Nanobody variants against a rhodanese-like protein

The starting design was a 120-residue nanobody that sat with its three CDR loops and part of its framework against the target, a rhodanese-like domain-containing protein from Pseudonocardiaceae. Every structure and binding outcome described here was computed rather than measured.

Target sequence: MQVKEIDVDGFASARDGFEVLDVRSPEEFASGHVPGAVNVPLPGLGAVAGRFAGQRVFVICQSGGRSATAARTLTAAGADATSVAGGTAGWLESGRRVDTGL

Starting design: QVQLQESGGGLVQPGGSLRLSCAASGFNPNILTMYWVRQAPEKGLEWVSTILVPVGITYYKDSVKGRFTVSRDNAKNTLYLQMNSLKPEDAAQYYCATLEINRGRRERYRGQGTQVTVSS

Backbone model:
């Protein structure tokens, strides 16, 4: 496994006190996102990944693919990055609330 | 603390152009992104465009892509939104906003906005 991964339930329990990075497009993010998440769209992530060095971060996208890529980029920049398996779709399917807007 | 002041709004006919400015002060290394957002009467804030501060990568809402251009003048600490081919649906109060991240703390700053009116 090249990428640290956590399921939605584990993520919900572990996230307190750590950044949650949503790497979807700004439009996807605005339509609904995990409360407290910050939008850093994947195409630009590499340019800002160093800001998360030395931090534990969780990374989420819609279903898990983009966030696995993002977690590799963040790990290479020195972050302790964990991808959320199942993504925002899984979060919603678990019955959990989302916020809208930016 | 970031402070933002928007200007350049006004009344234009459909198809016209406006250039909005956002004068910014108090920038610090924790600022991650800047946004243009807009709000029409009795609607929520709508995302228009994003710029990632360090690198200048830009993103646009599909309905404005090709018509709006966001740019930054680092020497003047000013963000611009060039709006061309304006449509009645673009009429709104436009806000410049920033997102600061500092180790789990997020701060949003937004100016007072500038009004864009498009009428035939």

Residues are numbered sequentially along each chain, without an antibody scheme. CDR1 lay against target Val48 and Arg51, CDR2 spanned target Pro26, Pro41, Gly44 and Ala47, and CDR3 reached the target's loops at Gly36, Val38 and Leu102. Each trial edited the best design so far, called the parent sequence.

Trial 1 changed binder leucine 32 to phenylalanine and glutamate 107 to arginine, which rendered the binder more potent in the prediction. Leu32 had touched target Val48 and Arg51, and the larger ring also reached Val40 and Phe52. Position 107 made no lasting contact in either form, so the ring seemed the likelier contributor, though this trial could not separate the edits. Both were kept.

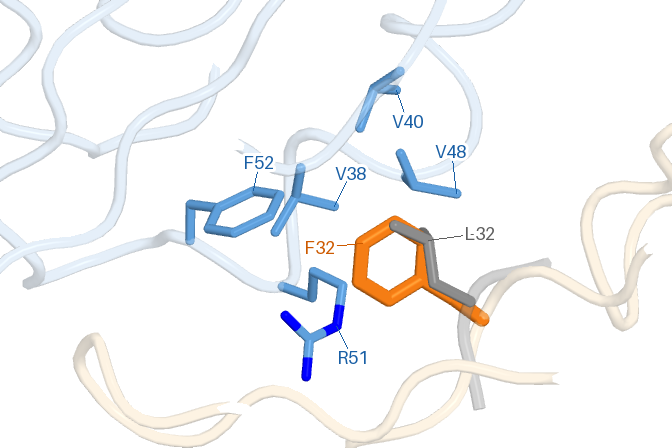
Leucine 32 to phenylalanine, with the old side chain gray, the new one orange, and target Val38, Val40, Val48, Arg51 and Phe52 blue. The close-ups each come from a single predicted structure, whose polar contacts are dashed; the text counts only contacts that most of the models share.

Introduced into the parent sequence in trial 2, binder arginine 106 to serine produced a gain in predicted binding. This CDR3 arginine had rested on target Gly36 and hydrogen-bonded to the Ala37 backbone, whereas serine only grazed Gly36 and Val38. The contacts did not explain the gain. Serine was carried forward.

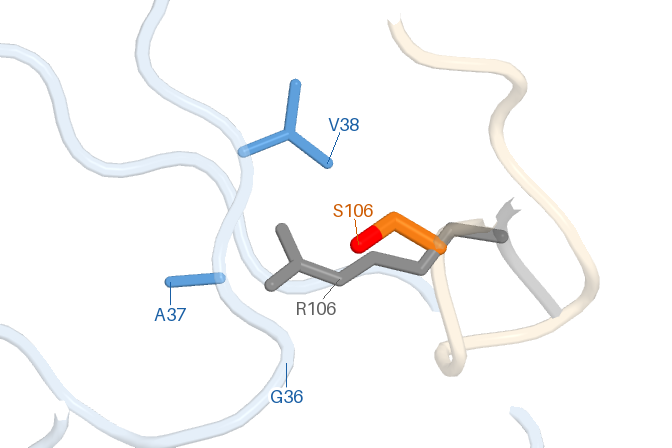
Arginine 106 to serine, beside target Gly36, Ala37 and Val38.

In trial 3, binder isoleucine 101 to glutamate appeared to impair modelled binding. Isoleucine had lain against target Glu19, Val38 and Phe52. Glutamate lost Phe52 and brought a negative charge close to Glu19, suggesting both repulsion and poorer hydrophobic packing. The edit was dropped.

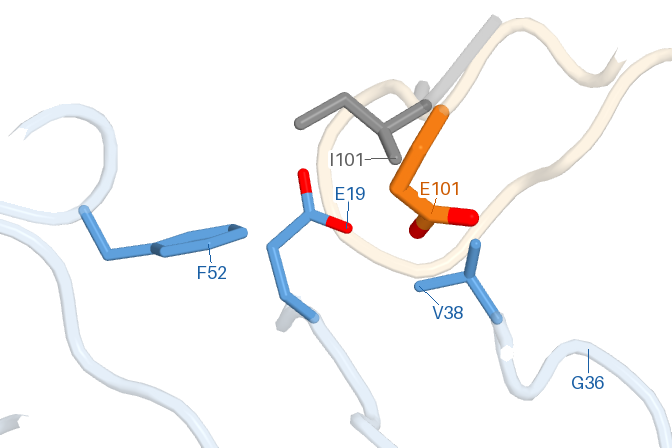
Isoleucine 101 to glutamate, near target Glu19, Val38 and Phe52.

Trial 4, binder serine 106 to lysine, pushed predicted binding upward. Where serine had hardly made contact, lysine lay along target Gly36 and Ala37 and hydrogen-bonded to the backbones of Ala37 and Leu102. Its flexible chain and terminal amine probably suited the exposed carbonyls of these loops. Lysine entered the parent sequence.

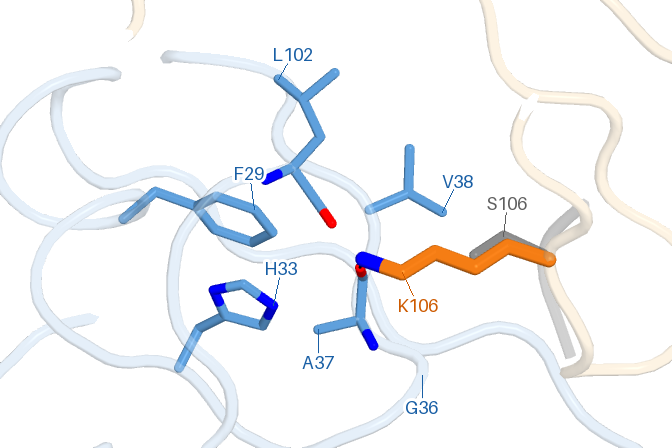
Serine 106 to lysine, with target Gly36, Ala37 and Leu102.

For trial 5, binder phenylalanine 32 to leucine, computed binding deteriorated sharply. Leucine kept target Val48 and Arg51 but no longer reached Val40 or Phe52. By reversing just one edit from trial 1, this variant supported the ring's importance, presumably as a filler of that hydrophobic patch. Phenylalanine stayed.

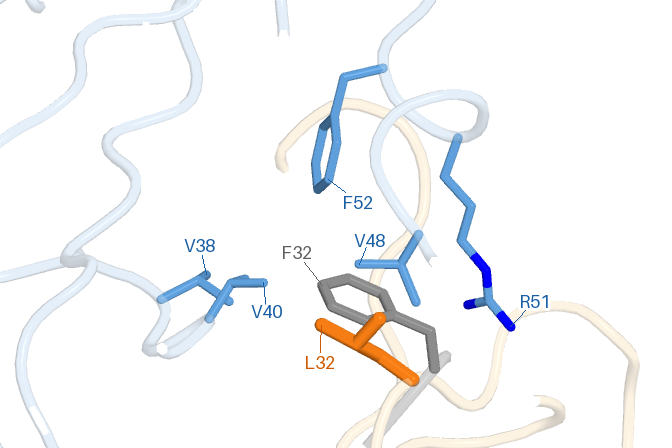
Phenylalanine 32 to leucine, among target Val40, Val48, Arg51 and Phe52.

Trial 6 changed binder leucine 52 to asparagine, isoleucine 57 to leucine and tyrosine 59 to lysine, leaving a binder predicted to be far less potent. Leu52 and Ile57 had touched target Gly44, while Tyr59 had covered target Pro26 and Pro41 and hydrogen-bonded to the Gly44 backbone. The variant could not be placed reliably, so its contacts were unknown. Lost nonpolar surface in CDR2 was a plausible cause, but no single edit could be blamed. None was kept.

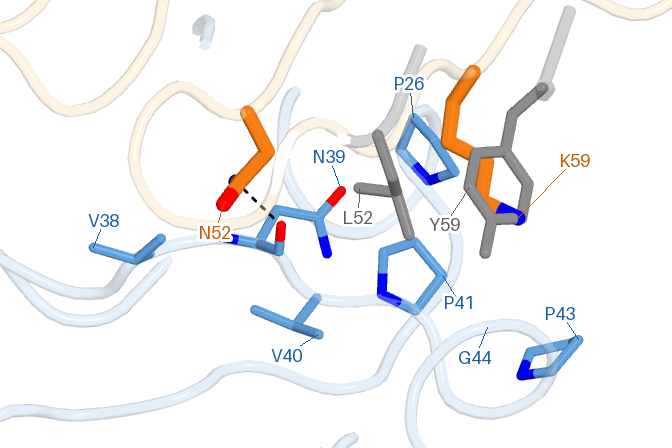
Tyrosine 59 to lysine and leucine 52 to asparagine, with target Pro26, Pro41 and Gly44.

Introduced in trial 7, binder phenylalanine 32 to glutamine produced a large loss in predicted binding. Glutamine hydrogen-bonded to target Arg51 but gave up Val40, Val48 and Phe52, and the binder shifted. A polar contact apparently could not replace the ring's packing, and the edit was discarded.

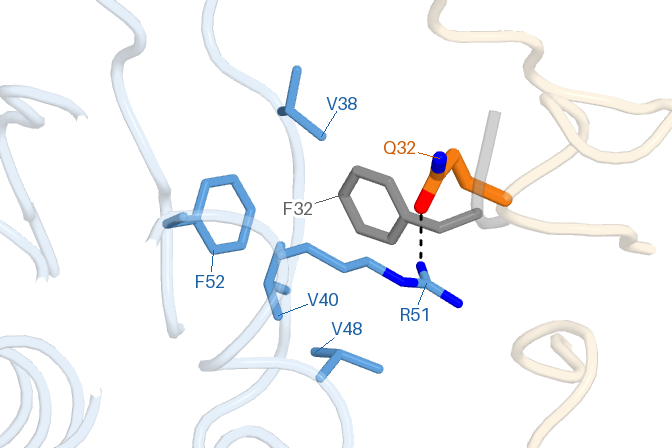
Phenylalanine 32 to glutamine, among target Val40, Val48, Arg51 and Phe52.

In trial 8, binder glycine 104 to alanine appeared to have little effect on computed binding. Glycine's backbone hydrogen bond to target Glu19 vanished and the binder moved, with its Phe32 trading target Arg51 and Phe52 for Pro41 and Gly44. The new contacts may have offset the lost ones. Glycine was retained.

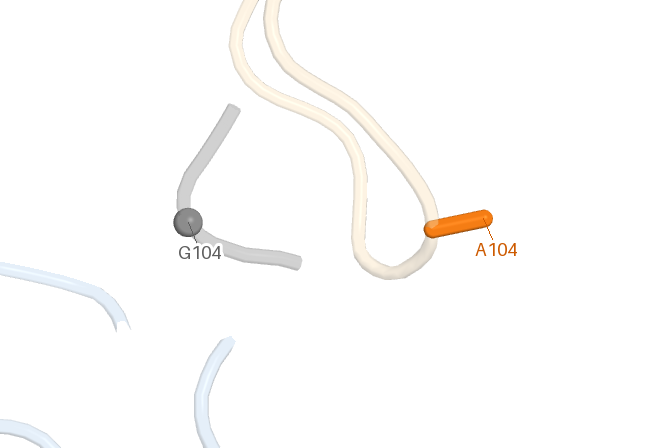
Glycine 104 to alanine, with the old binder laid onto the new pose and no target residue near enough to draw.

Trial 9 combined binder valine 55 to threonine, lysine 106 to asparagine and arginine 108 to lysine, and pushed predicted binding upward. Threonine only brushed target Ala47, where valine had packed. Asn106 kept the hydrogen bond to the target Ala37 backbone, lost the one to Leu102, and paired backbone to backbone with Gly36. Lys108 bonded to the target Leu102 backbone as arginine had. CDR2 also resettled, losing contacts with target Gly44 and gaining others with Pro26, Pro41 and Ala47. The credit could not be divided, and all three edits were carried forward.

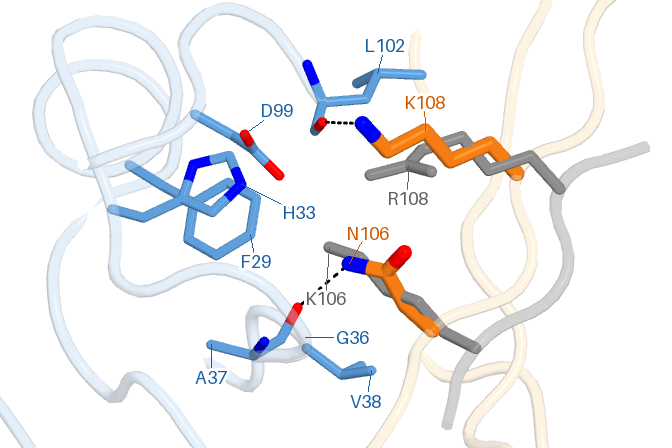
Lysine 106 to asparagine and arginine 108 to lysine, near target Gly36, Ala37 and Leu102.

For trial 10, binder phenylalanine 32 to tyrosine, modelled binding deteriorated. Tyrosine hydrogen-bonded to the backbones of target Pro41 and Gly44 but left Arg51 and Phe52. Satisfying the added hydroxyl may have drawn the ring out of its better seat. Phenylalanine remained.

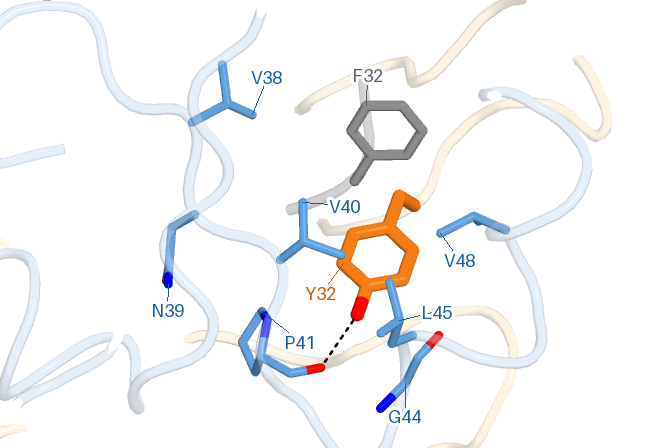
Phenylalanine 32 to tyrosine, with target Val40, Pro41, Gly44 and Val48.

Trial 11 changed binder proline 29 to glycine, tyrosine 35 to isoleucine and alanine 97 to serine, leaving predicted potency about equal. Position 29 lost its backbone hydrogen bond to target Arg51. Isoleucine took over tyrosine's contact with target Leu102, which serine just skimmed. These positions seemed tolerant, at least in combination, and the parent sequence stood.

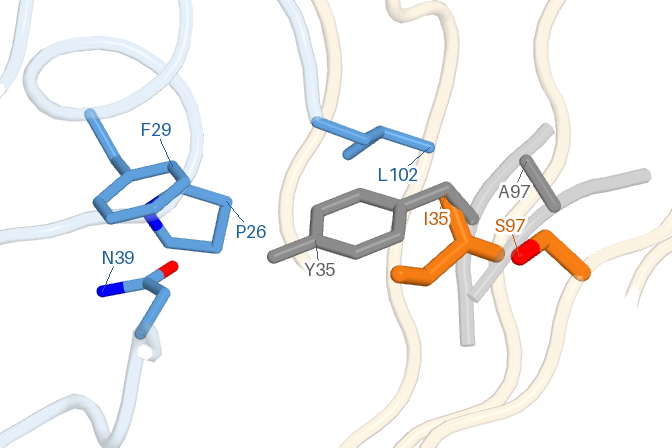
Tyrosine 35 to isoleucine and alanine 97 to serine, near target Pro26, Phe29 and Leu102.

Introduced together in trial 12, binder phenylalanine 32 to leucine, asparagine 106 to serine and lysine 108 to asparagine produced a large loss in computed binding. The binder shifted, and its Leu32 held only target Val48. Ser106 exchanged target Gly36 and Ala37 for a hydrogen bond to Glu19, while Asn108 lost the bond to target Leu102. Trial 5 suggested that leucine could account for much of the loss, though the others may have contributed. All were dropped.

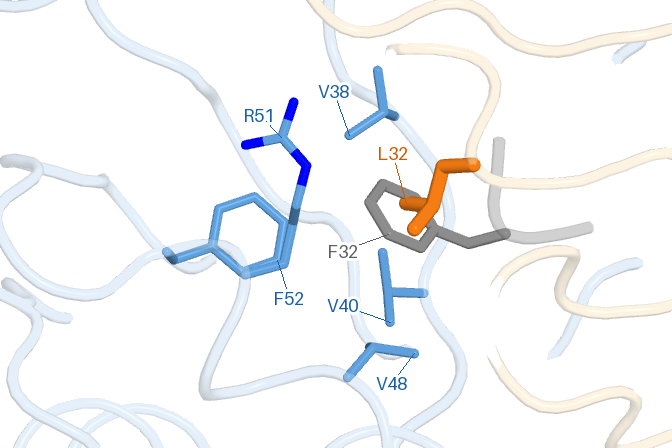
Phenylalanine 32 to leucine, beside target Val40, Val48, Arg51 and Phe52.

In trial 13, binder isoleucine 31 to phenylalanine, threonine 50 to isoleucine and isoleucine 101 to leucine appeared to have no net effect on predicted binding. Phe31 grazed target Arg51, and Ile50 added target Leu102 to threonine's contact with Pro26. Leu101 only lightly touched target Val38, Phe52 and their neighbours, where isoleucine had packed. Small gains and losses may have cancelled, and the edits were not kept.

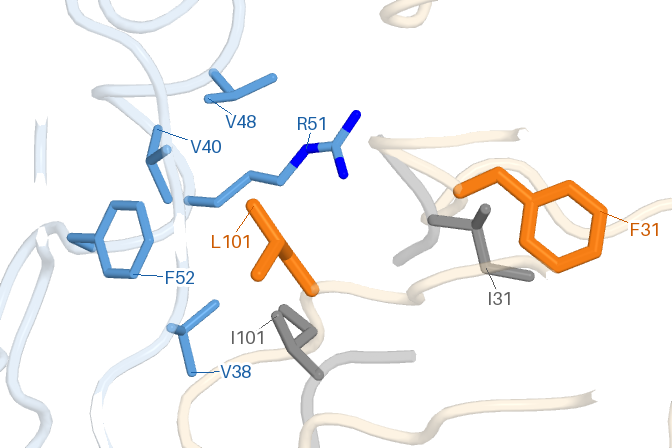
Isoleucine 101 to leucine and isoleucine 31 to phenylalanine near target Val38, Arg51 and Phe52, with the old binder laid onto the new pose.

Trial 14, binder proline 29 to glutamate, basically moved predicted binding nowhere. A backbone hydrogen bond to target Arg51 gave way to packing and a salt bridge with the same residue. Surface salt bridges often barely repay the cost of shedding water, which may have applied here. Proline stayed.

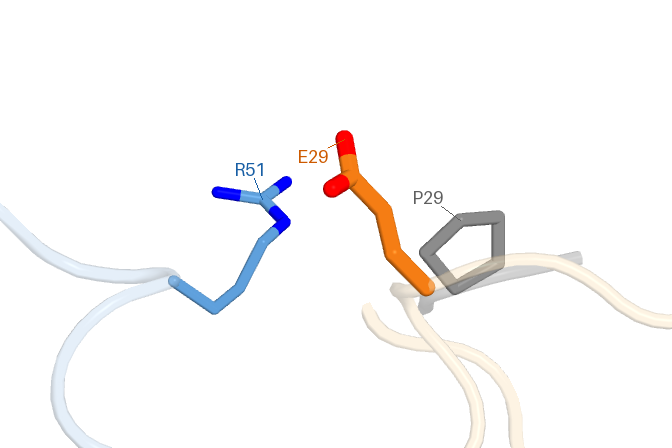
Proline 29 to glutamate, beside target Arg51.

For trial 15, binder leucine 52 to glutamate, computed binding deteriorated. Leucine had rested on target Pro41, whereas glutamate made only glancing contact with Pro41 and Gly44. Binder Phe32 also lost target Val40. A carboxylate probably suited this nonpolar surface poorly, and leucine was retained.

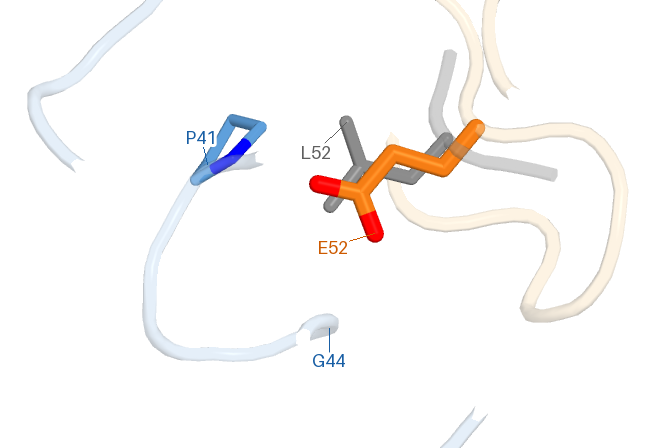
Leucine 52 to glutamate, beside target Pro41 and Gly44.

Trial 16, binder glutamate 100 to arginine, rendered the binder about equally potent in the prediction. Both side chains scarcely met target Val38, which may explain why reversing the charge mattered so little. The parent sequence was unchanged.

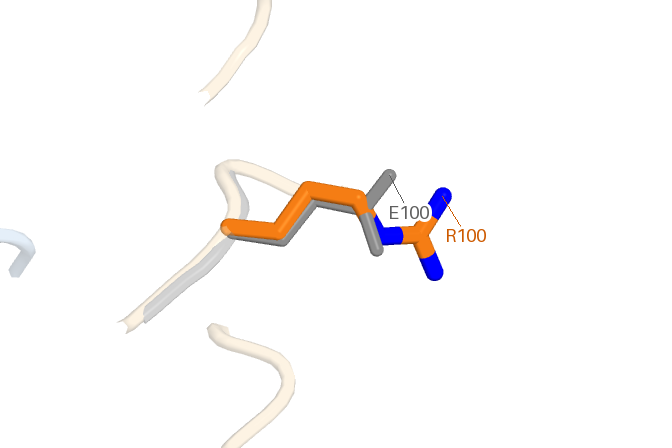
Glutamate 100 to arginine, with no target residue near enough to draw.

Introduced in trial 17, binder alanine 97 to phenylalanine and asparagine 102 to histidine produced a loss in modelled binding. Position 97 had no lasting target contact either way, and position 102 lost only a faint touch on target Glu19. The contacts did not explain the result, and neither edit was kept.

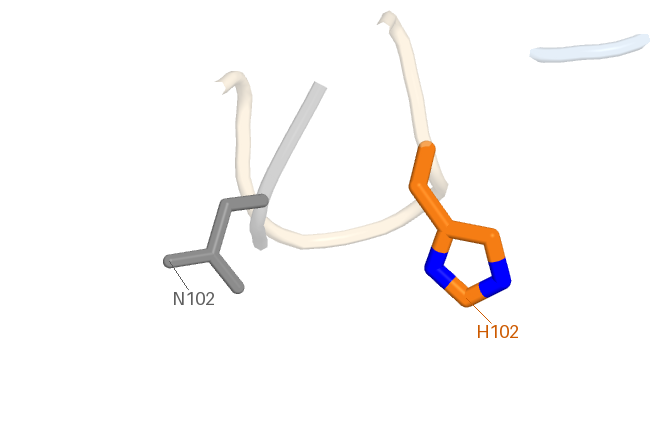
Asparagine 102 to histidine, with the old binder laid onto the new pose and no target residue near enough to draw.

In trial 18, binder tyrosine 59 to phenylalanine, threonine 98 to phenylalanine and isoleucine 101 to asparagine appeared to impair predicted binding. Phe59 still covered target Pro26 and Pro41, and position 98 stayed out of steady contact. Asn101 replaced packing on target Val38 and Phe52 with hydrogen bonds to Glu19 and Arg51. The resemblance to trial 3 made it the main suspect, though it was not tested alone. All three were dropped.

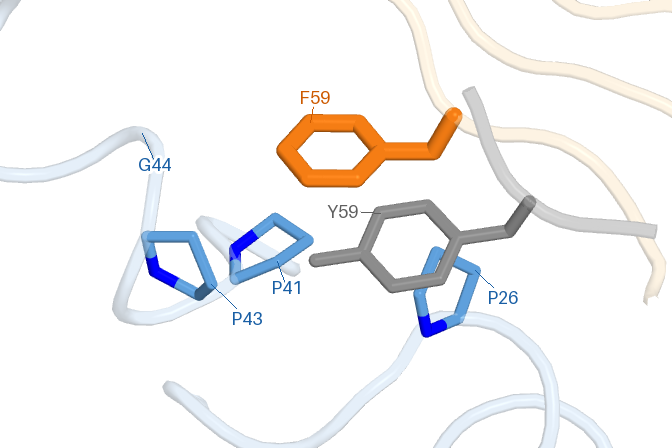
Tyrosine 59 to phenylalanine, with target Pro26, Pro41, Pro43 and Gly44.

The best design overall came from trial 9 and was predicted to bind far better than the start. It differed from the start by Phe32, Thr55, Asn106, Arg107 and Lys108.

Final design: QVQLQESGGGLVQPGGSLRLSCAASGFNPNIFTMYWVRQAPEKGLEWVSTILVPTGITYYKDSVKGRFTVSRDNAKNTLYLQMNSLKPEDAAQYYCATLEINRGRNRKYRGQGTQVTVSS

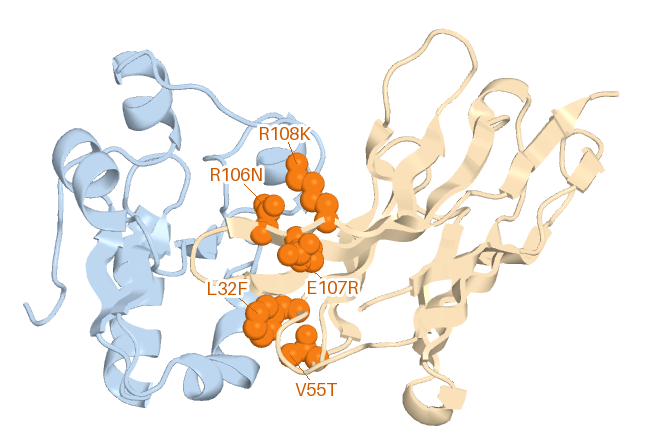
The whole final complex, with the target pale blue, the binder pale orange and side chains that differ from the start as orange spheres.

Against this target, the predictions most clearly favored phenylalanine at binder position 32, seated among target Val40, Val48, Arg51 and Phe52. Leucine, glutamine and even tyrosine were substitutions to avoid. They also favored nonpolar side chains nearby, with binder Ile101 on target Val38 and Phe52 and binder Leu52 on target Pro41. Glutamate was disfavored at both. An aromatic ring at binder position 59 covered target Pro26 and Pro41, although its contribution was never isolated.

Along the target's loops, the favored design hydrogen-bonded to backbone, through binder Asn106 to target Gly36 and Ala37 and through binder Lys108 to target Leu102. In single edits at binder position 106, the predictions preferred lysine to serine, and serine to arginine. They gave no clear reward for a salt bridge from binder position 29 or a charge reversal at 100, and they disfavored variants that traded the central hydrophobic packing for hydrogen bonds.